# Nanobody mutations at the surface of a Pseudomonas DUF5625 protein

The nanobody covered several β-strands, a loop and the N-terminus of its target, a DUF5625 family protein from the Pseudomonas syringae group. This surface mixed aliphatic side chains with acidic and basic ones. All structures and changes in binding described here were predicted by computation, not measured.

Target sequence: MINLTIEDDDSYAVQLDYPYVEGDSSGRKKIWVAAGGDVQKASGHWEATGAPFDIETIVLDAQSGVEIHHSSVAHPKLTSWGSGALRAEVSRLRLKEGNYKVLVRRIGSAGDLVGVKVNVSVVKAYHGK

Starting nanobody: QVQLVESGGGLVQAGGSLRLSCAASRSVSNIEIMGWYRQAPGKQRELVADIDSDGKTFYADSVKGRFTIARDNAKNTAYLQMNSLKPEDTAVYYCNAVIYTRSFGLLWGQGTQVTVSS

The predicted pose of the binder on its target:
């Protein structure tokens, strides 16, 4: 559970972060593969299979307890990377200034991500891509 | 199907204590958060306190040091110990829970009146 304070009305992304040691290209590659990052198919097209699990997200207004957002995504795909983390956006929503609770649940197996640290973060959507 | 059953409200003098209880009507394996919100006449509902499955607590500033939330996971029950009660604490107190079965679910109790007389 994340206690989230929003200071600016904007669009926000809820994302998974898979941290890695900068400079450890082998470790980064293992996480990339385990999260189902892009692989080239025989056709020449790149395809990402995504993580071996689904993600469900609920967002509550912290003051009133009202549900303001509820979503799920199957096999979340990597959407950004760099600065010591691979990242997968799992939900996007507009938020007004205020306080929120964000809960995220993994549905299914961690697969090859067993033992990989996974964090949840919330960033401004047009700034955080 | 699952309901939250609340108890422990009532009338009390300023400086007194009350203990609220909130129990799930049957066993639920995945209660993520339990807590209380309150609503005084003419005011918006506000968070009082909650506690997650790991025992991490949150308190509104107005109740810190006076109220204590606790959770018995075996009984699917939360308790709110309210000490040093003030007339400003007068409200309907609603138990709330976030559960996860096959998806997230949000449960509310029926509310219990707490009245603090001066």
């Amino acid at each position: 559970m994340i206690n989230l304070t929003i200071e600016d009305d904007d669009s926000y992304a809820v994302q998974l972060d898979y941290p890695y040691v900068e400079g450890d290209s082998s470790g980064r590659k293992k996480i990339w593969v385990a999260a189902g990052g892009d692989v080239q198919k025989a056709s020449g097209h790149w395809e990402a299979t995504g993580a071996p699990f689904d993600i469900e997200t609920i967002v509550l207004d912290a003051q009133s307890g009202v549900e303001i957002h509820h979503s799920s995504v199957a096999h979340p795909k990597l959407t950004s990377w760099g600065s010591g983390a691979l990242r997968a956006e799992v939900s996007r929503l507009r938020l007004k200034e205020g306080n929120y609770k964000v809960l995220v649940r993994r549905i299914g197996s961690a697969g090859d991500l067993v033992g990989v640290k996974v964090n949840v973060s919330v960033v401004k959507a047009y700034h955080g891509k | 199907q699952v309901q939250l059953v609340e108890s422990g409200g009532g009338l009390v003098q300023a400086g007194g204590s009350l203990r609220l209880s909130c129990a799930a009507s049957r066993s639920v394996s995945n209660i993520e958060i339990m807590g209380w919100y309150r609503q005084a006449p003419g005011k918006q509902r506000e968070l009082v306190a909650d506690i997650d499955s790991d025992g991490k607590t949150f308190y509104a500033d107005s109740v810190k040091g006076r109220f204590t939330i606790a959770r018995d996971n075996a009984k699917n029950t939360a308790y709110l110990q309210m000490n040093s009660l003030k007339p400003e604490d007068t409200a309907v107190y609603y138990c709330n829970a976030v559960i996860y079965t096959r998806s997230f679910g949000l449960l509310w109790g029926q509310g219990t009146q707490v009245t603090v007389s001066s």

Residues were numbered sequentially along each chain, without an antibody numbering scheme. Every mutation was in the binder, and each design was compared with the parent sequence, the best found up to that point.

In the starting model, binder E32 (CDR1) and D50 (CDR2) formed salt bridges with target R105 and K101, respectively. Binder Y100 and F104 (CDR3) lay on the strands around target E56, while framework residues Y37, R45, L47 and W108 met the target's Q63–G65 loop.

## D50Y and L106F

Combining D50Y in CDR2 with L106F in CDR3 sharply lowered predicted affinity, and no reliable complex was obtained. Binder D50 had paired with target K101, a salt bridge that tyrosine cannot form. Binder L106 had only grazed target L60, G65 and E67. Lost charge, added bulk or both could have been responsible.

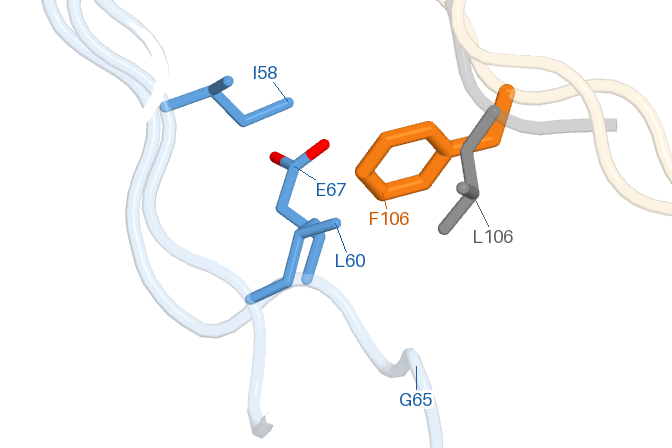
L106F is shown near target I58, L60, G65 and E67, with the old side chain gray, the new one orange and target residues blue. The close-ups each come from a single predicted structure, whose polar contacts are dashed; some don't hold up in repeat predictions, and the text doesn't count them.

## I33V, Y100P, S103A and F104A

The design carrying I33V, Y100P, S103A and F104A ranked far lower and could not be placed with confidence. Binder I33 had rested on target M1 and L103, and binder S103 had brushed target E56. Binder Y100 had hydrogen-bonded to that glutamate, while F104 had covered target E56–I58 and L103–R105. Removing both aromatic rings probably cost much of the packing, although no mutation was isolated.

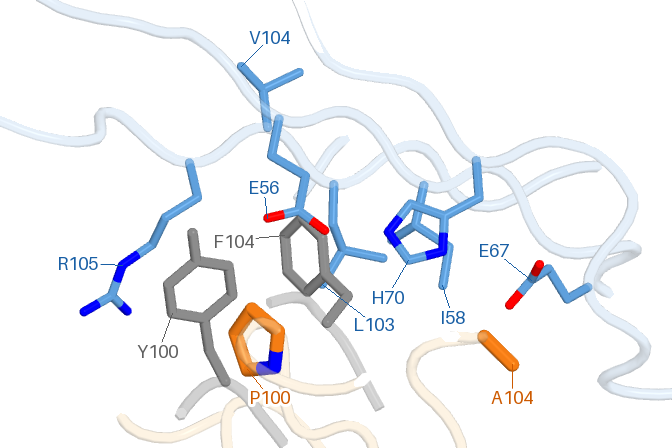
F104A and Y100P are laid onto the parent's pose near target E56, I58, L103 and R105.

## L106P

With L106P alone, computed binding went down steeply and the binding mode became uncertain. The leucine's light contacts with target L60, G65 and E67 hardly explained so large a loss. Proline restricts the backbone and lacks an amide hydrogen, so it may have disturbed the base of CDR3.

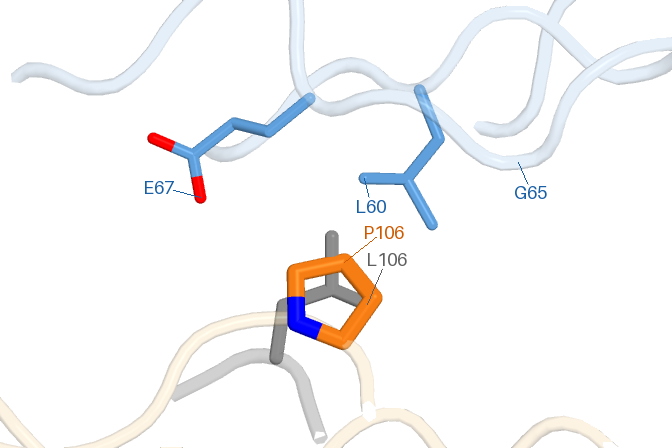
L106P is shown beside target L60, G65 and E67.

## I33L

The CDR1 mutation I33L was expected to enhance affinity, and it entered the parent sequence. Isoleucine had packed against target M1 and L103, whereas leucine only skimmed these residues and target K101. The contacts therefore did not explain the gain. Moving the side-chain branch away from the backbone may have suited the loop better.

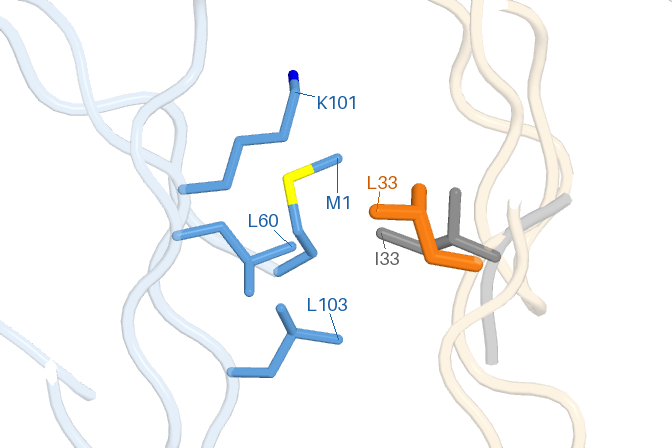
I33L is shown among target M1, L60, K101 and L103.

## Y100R

Y100R in CDR3 was predicted to be harmful and was not retained. The tyrosine had hydrogen-bonded to target E56 and lain against target E56, R105 and I107. Arginine kept only the contact with R105, bringing two positive charges together. Binder R102 gained a backbone hydrogen bond to target R105, but binder E32 lost its salt bridge there. Reduced packing and repulsion plausibly outweighed the new bond.

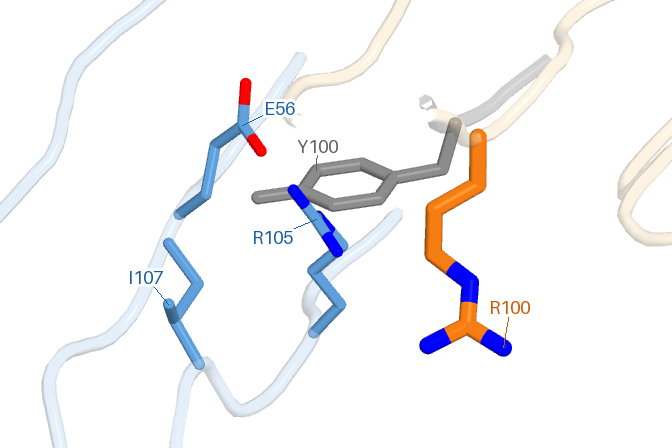
Y100R is shown with target E56, R105 and I107.

## Y100R and L106G

When Y100R was paired with L106G, predicted affinity fell far below that of the parent sequence, and no dependable pose emerged. Besides losing the tyrosine's contacts, the binder lost the side chain of L106, which in this parent leaned on target E67. The result was worse than for Y100R alone, suggesting an added cost from glycine through lost packing or greater flexibility.

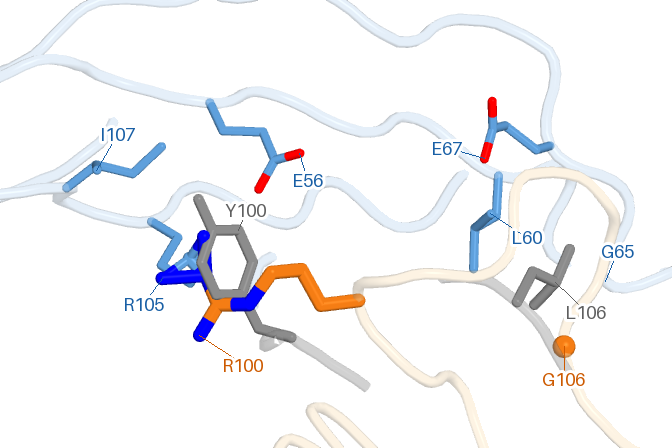
Y100R and L106G are shown with target E56, L60, G65, E67, R105 and I107.

## K56H, F58D, S103T and F104L

Computed binding went up with K56H, F58D, S103T and F104L, and all four were carried forward. In CDR2, binder F58 had scarcely reached target K101, but aspartate formed a salt bridge with it and a hydrogen bond to target N3. Binder H56, like the lysine before it, stayed peripheral near target M1.

In CDR3, binder T103 turned a glancing contact with target E56 into a hydrogen bond, while binder Y100 lost its hold on that residue. Binder L104 kept the backbone hydrogen bond to target E56 but no longer covered target T57, L103 or V104. The new polar pairings may have offset these losses, though individual contributions were unresolved.

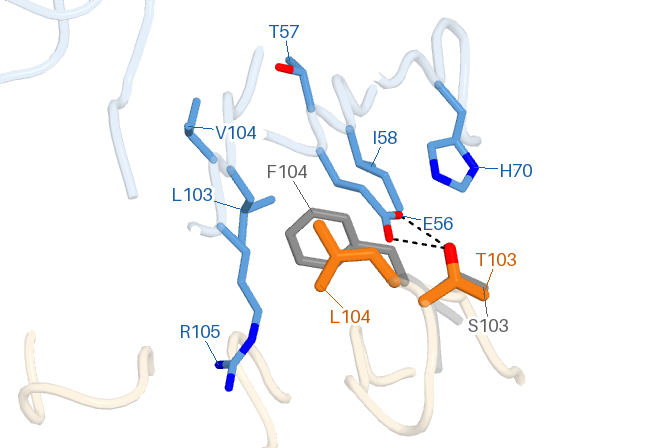
F104L and S103T are shown near target E56, I58, H70 and R105.

## D58P, Y100D, L104F and L106I

Together, D58P, Y100D, L104F and L106I were expected to reduce affinity greatly, and the parent sequence stood. Proline removed the bonds from binder position 58 to target N3 and K101. Binder D100 formed a salt bridge with target R105, but binder E32 lost its own, and the tyrosine's contact with target I107 disappeared. Binder F104 regained its broad footprint, and I106 reached target I58 as well as E67. These added contacts evidently did not compensate for the other changes.

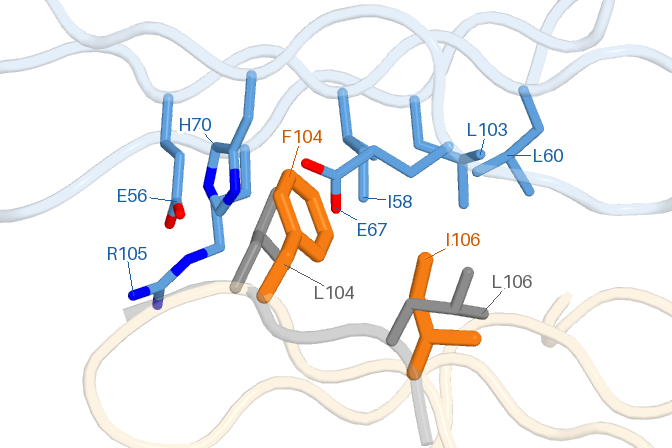
L104F and L106I are shown near target E56, I58, L60, E67 and L103.

## N96D

N96D, at the start of CDR3, caused a large fall in predicted affinity and left the nanobody without a credible placement. The asparagine had made only faint contact with target G65, so contacts offered little explanation. Aspartate is nearly the same size, and its charge may have been poorly tolerated in a partly enclosed position.

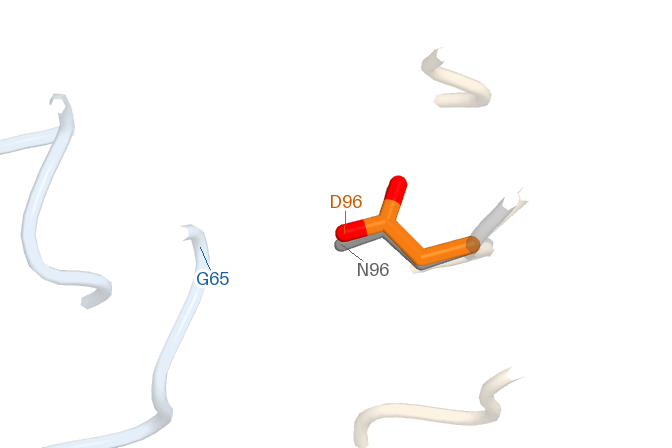
N96D is laid onto the parent's pose beside target G65.

## D52H and L106T

The pair D52H and L106T ranked far below the parent sequence, with no well-defined complex. Binder D52 in CDR2 had rested against target M1, and binder L106 against target E67. Histidine added bulk at the first site, while threonine put a shorter, polar side chain at the second. Their effects could not be separated.

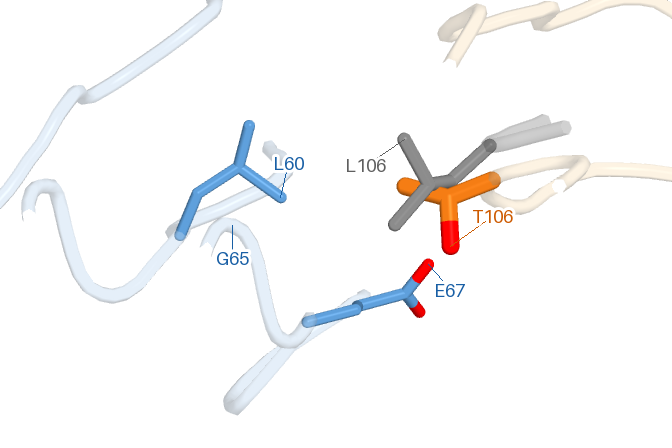
L106T is shown with target L60, G65 and E67.

## T101E and L104F

Predicted affinity rose with T101E and L104F in CDR3, and this design became the parent sequence. Binder position 101 had no persistent target contact before or after. Phenylalanine at binder position 104 added target T57, L103 and V104 to the leucine's contacts.

Binder Y100 recovered its hydrogen bond to target E56, and binder T103 gained one to target H70. Binder L33 lost its packing on target L103, and binder D58 its bond to target N3. Fuller coverage of the strands by the ring was a plausible source of the gain, but an indirect effect of E101 could not be excluded.

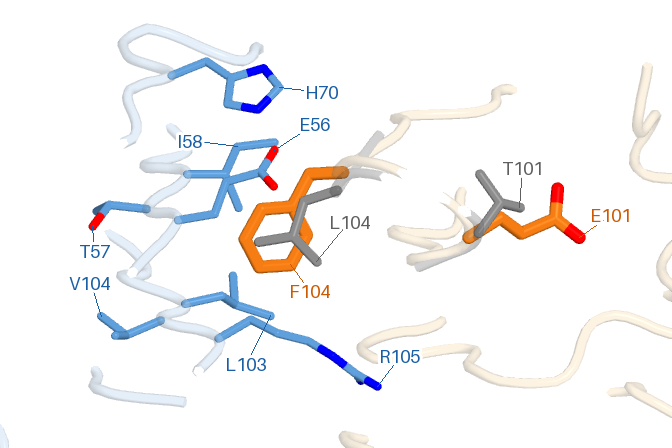
L104F and T101E are shown with target E56, T57, I58, H70, L103, V104 and R105.

## T103S

T103S was predicted to be harmless but offered no advantage, so threonine stayed. Binder T103 had hydrogen-bonded to target E56 and H70, whereas serine only brushed E56. These bonds apparently contributed little net binding, perhaps because water could satisfy the same groups.

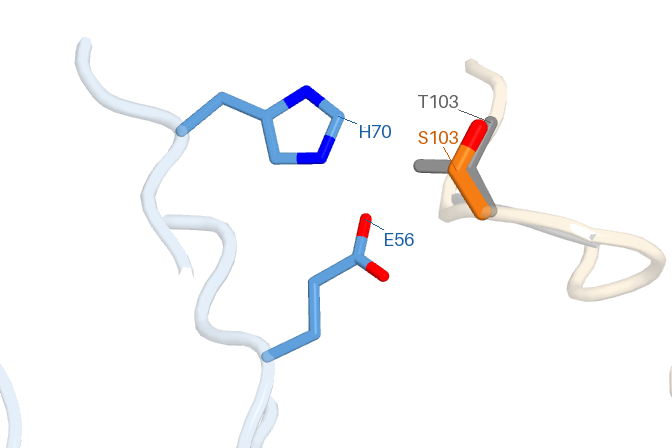
T103S is shown beside target E56 and H70.

## E32D and D50K

With E32D and D50K, computed binding went down drastically and no trustworthy arrangement was found. Both mutations altered salt bridges. Aspartate shortened the reach of binder position 32 toward target R105, and lysine at binder position 50 replaced the acidic partner of target K101 with a like charge. Charge reversal seemed the harsher change, but neither was tested alone.

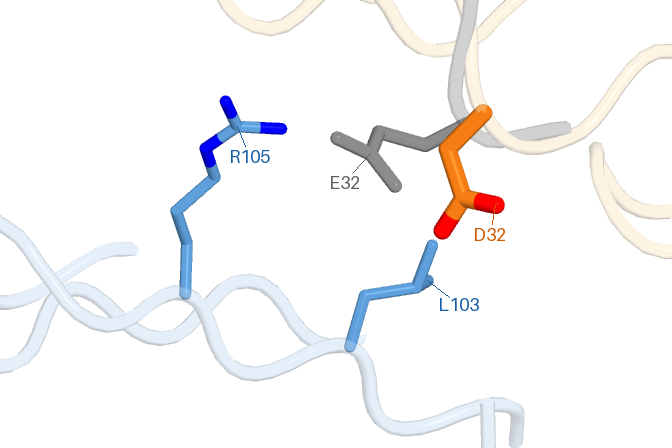
E32D is laid onto the parent's pose near target L103 and R105.

## E32S, Y100I, T103S and F104I

The combination of E32S, Y100I, T103S and F104I ranked much lower. Binder S32 lost the salt bridge to target R105, and I100 kept contact with R105 alone. Binder S103 lost the threonine's hydrogen bonds, while I104 covered only target E56, I58 and R105. New backbone hydrogen bonds from binder E101 and R102 to target R105 did not rescue the design. Since T103S alone had been neutral, the loss probably arose among the other three mutations.

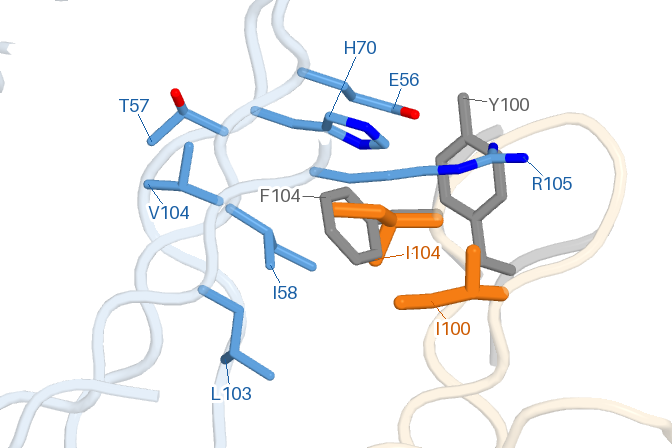
F104I and Y100I are shown near target E56, I58, L103 and R105.

## D52N

D52N left predicted affinity essentially unchanged and was not adopted. Asparagine lay against target M1 as aspartate had, suggesting that this contact did not need a charge. Binder L33 gained packing on target M1, and binder D58 regained its hydrogen bond to target N3, without evident benefit.

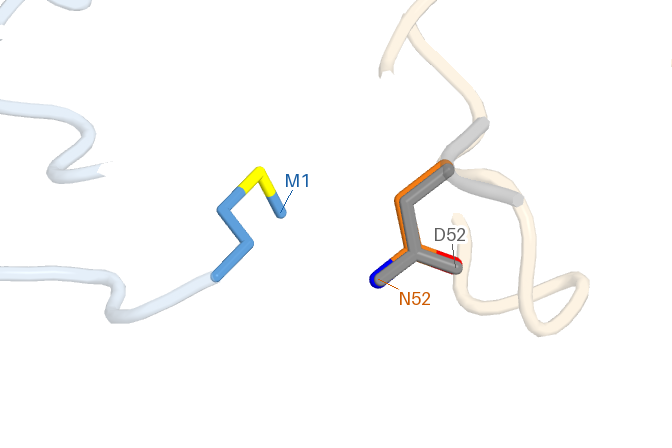
D52N is shown next to target M1.

## L106F

On its own, L106F was predicted to be strongly harmful. Phenylalanine touched target I58 and L60 in addition to the leucine's partner, E67. However, binder F104 lost its backbone hydrogen bond to target E56, binder T103 its bond to target H70, and binder D50 its packing on target K101. The ring probably displaced its neighbours, consistent with a site that fitted leucine closely.

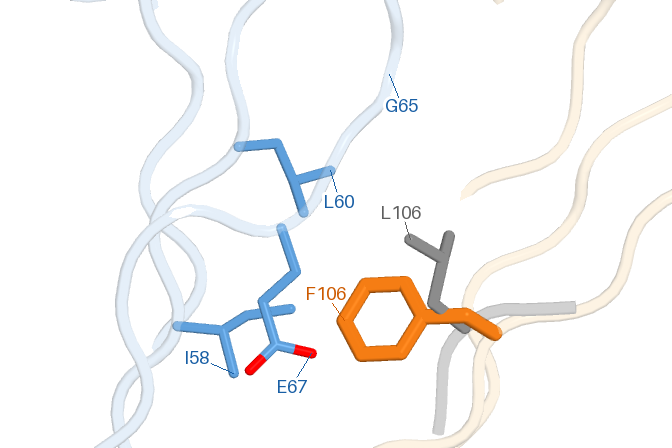
L106F is shown with target I58, L60, G65 and E67.

## The resulting design

The best design was the one produced by T101E and L104F. It ranked far higher than the start, had a confidently modelled interface and differed by I33L, K56H, F58D, T101E and S103T.

Final nanobody: QVQLVESGGGLVQAGGSLRLSCAASRSVSNIELMGWYRQAPGKQRELVADIDSDGHTDYADSVKGRFTIARDNAKNTAYLQMNSLKPEDTAVYYCNAVIYERTFGLLWGQGTQVTVSS

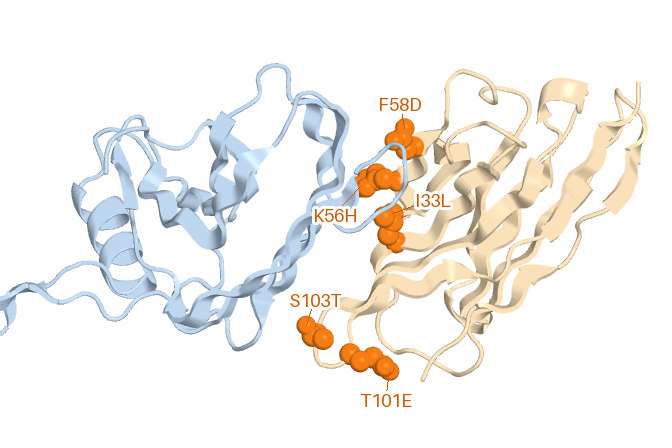
The whole final complex is shown with the target pale blue, the binder pale orange and side chains that differ from the start as orange spheres.

## What the predictions favored

The predictions favored aromatic side chains on the target's strands: binder Y100 against target E56, R105 and I107, and binder F104 across target E56–I58 and L103–R105. Leucine at binder position 104 was tolerated in one combination but covered less. Acidic binder residues suited the basic sites, with E32 facing target R105 and both D50 and D58 facing target K101. Binder Y37, R45, L47 and W108 held the target's Q63–G65 loop but were never varied.

Leucine was preferred to isoleucine at binder position 33, while position 52 accepted aspartate or asparagine and position 103 threonine or serine. Binder L106 was best left alone despite its modest contacts, since every design replacing it ranked far lower. The predictions also argued against aspartate at binder position 96, positive charges facing target K101 or R105, and extra contacts gained at the expense of established ones.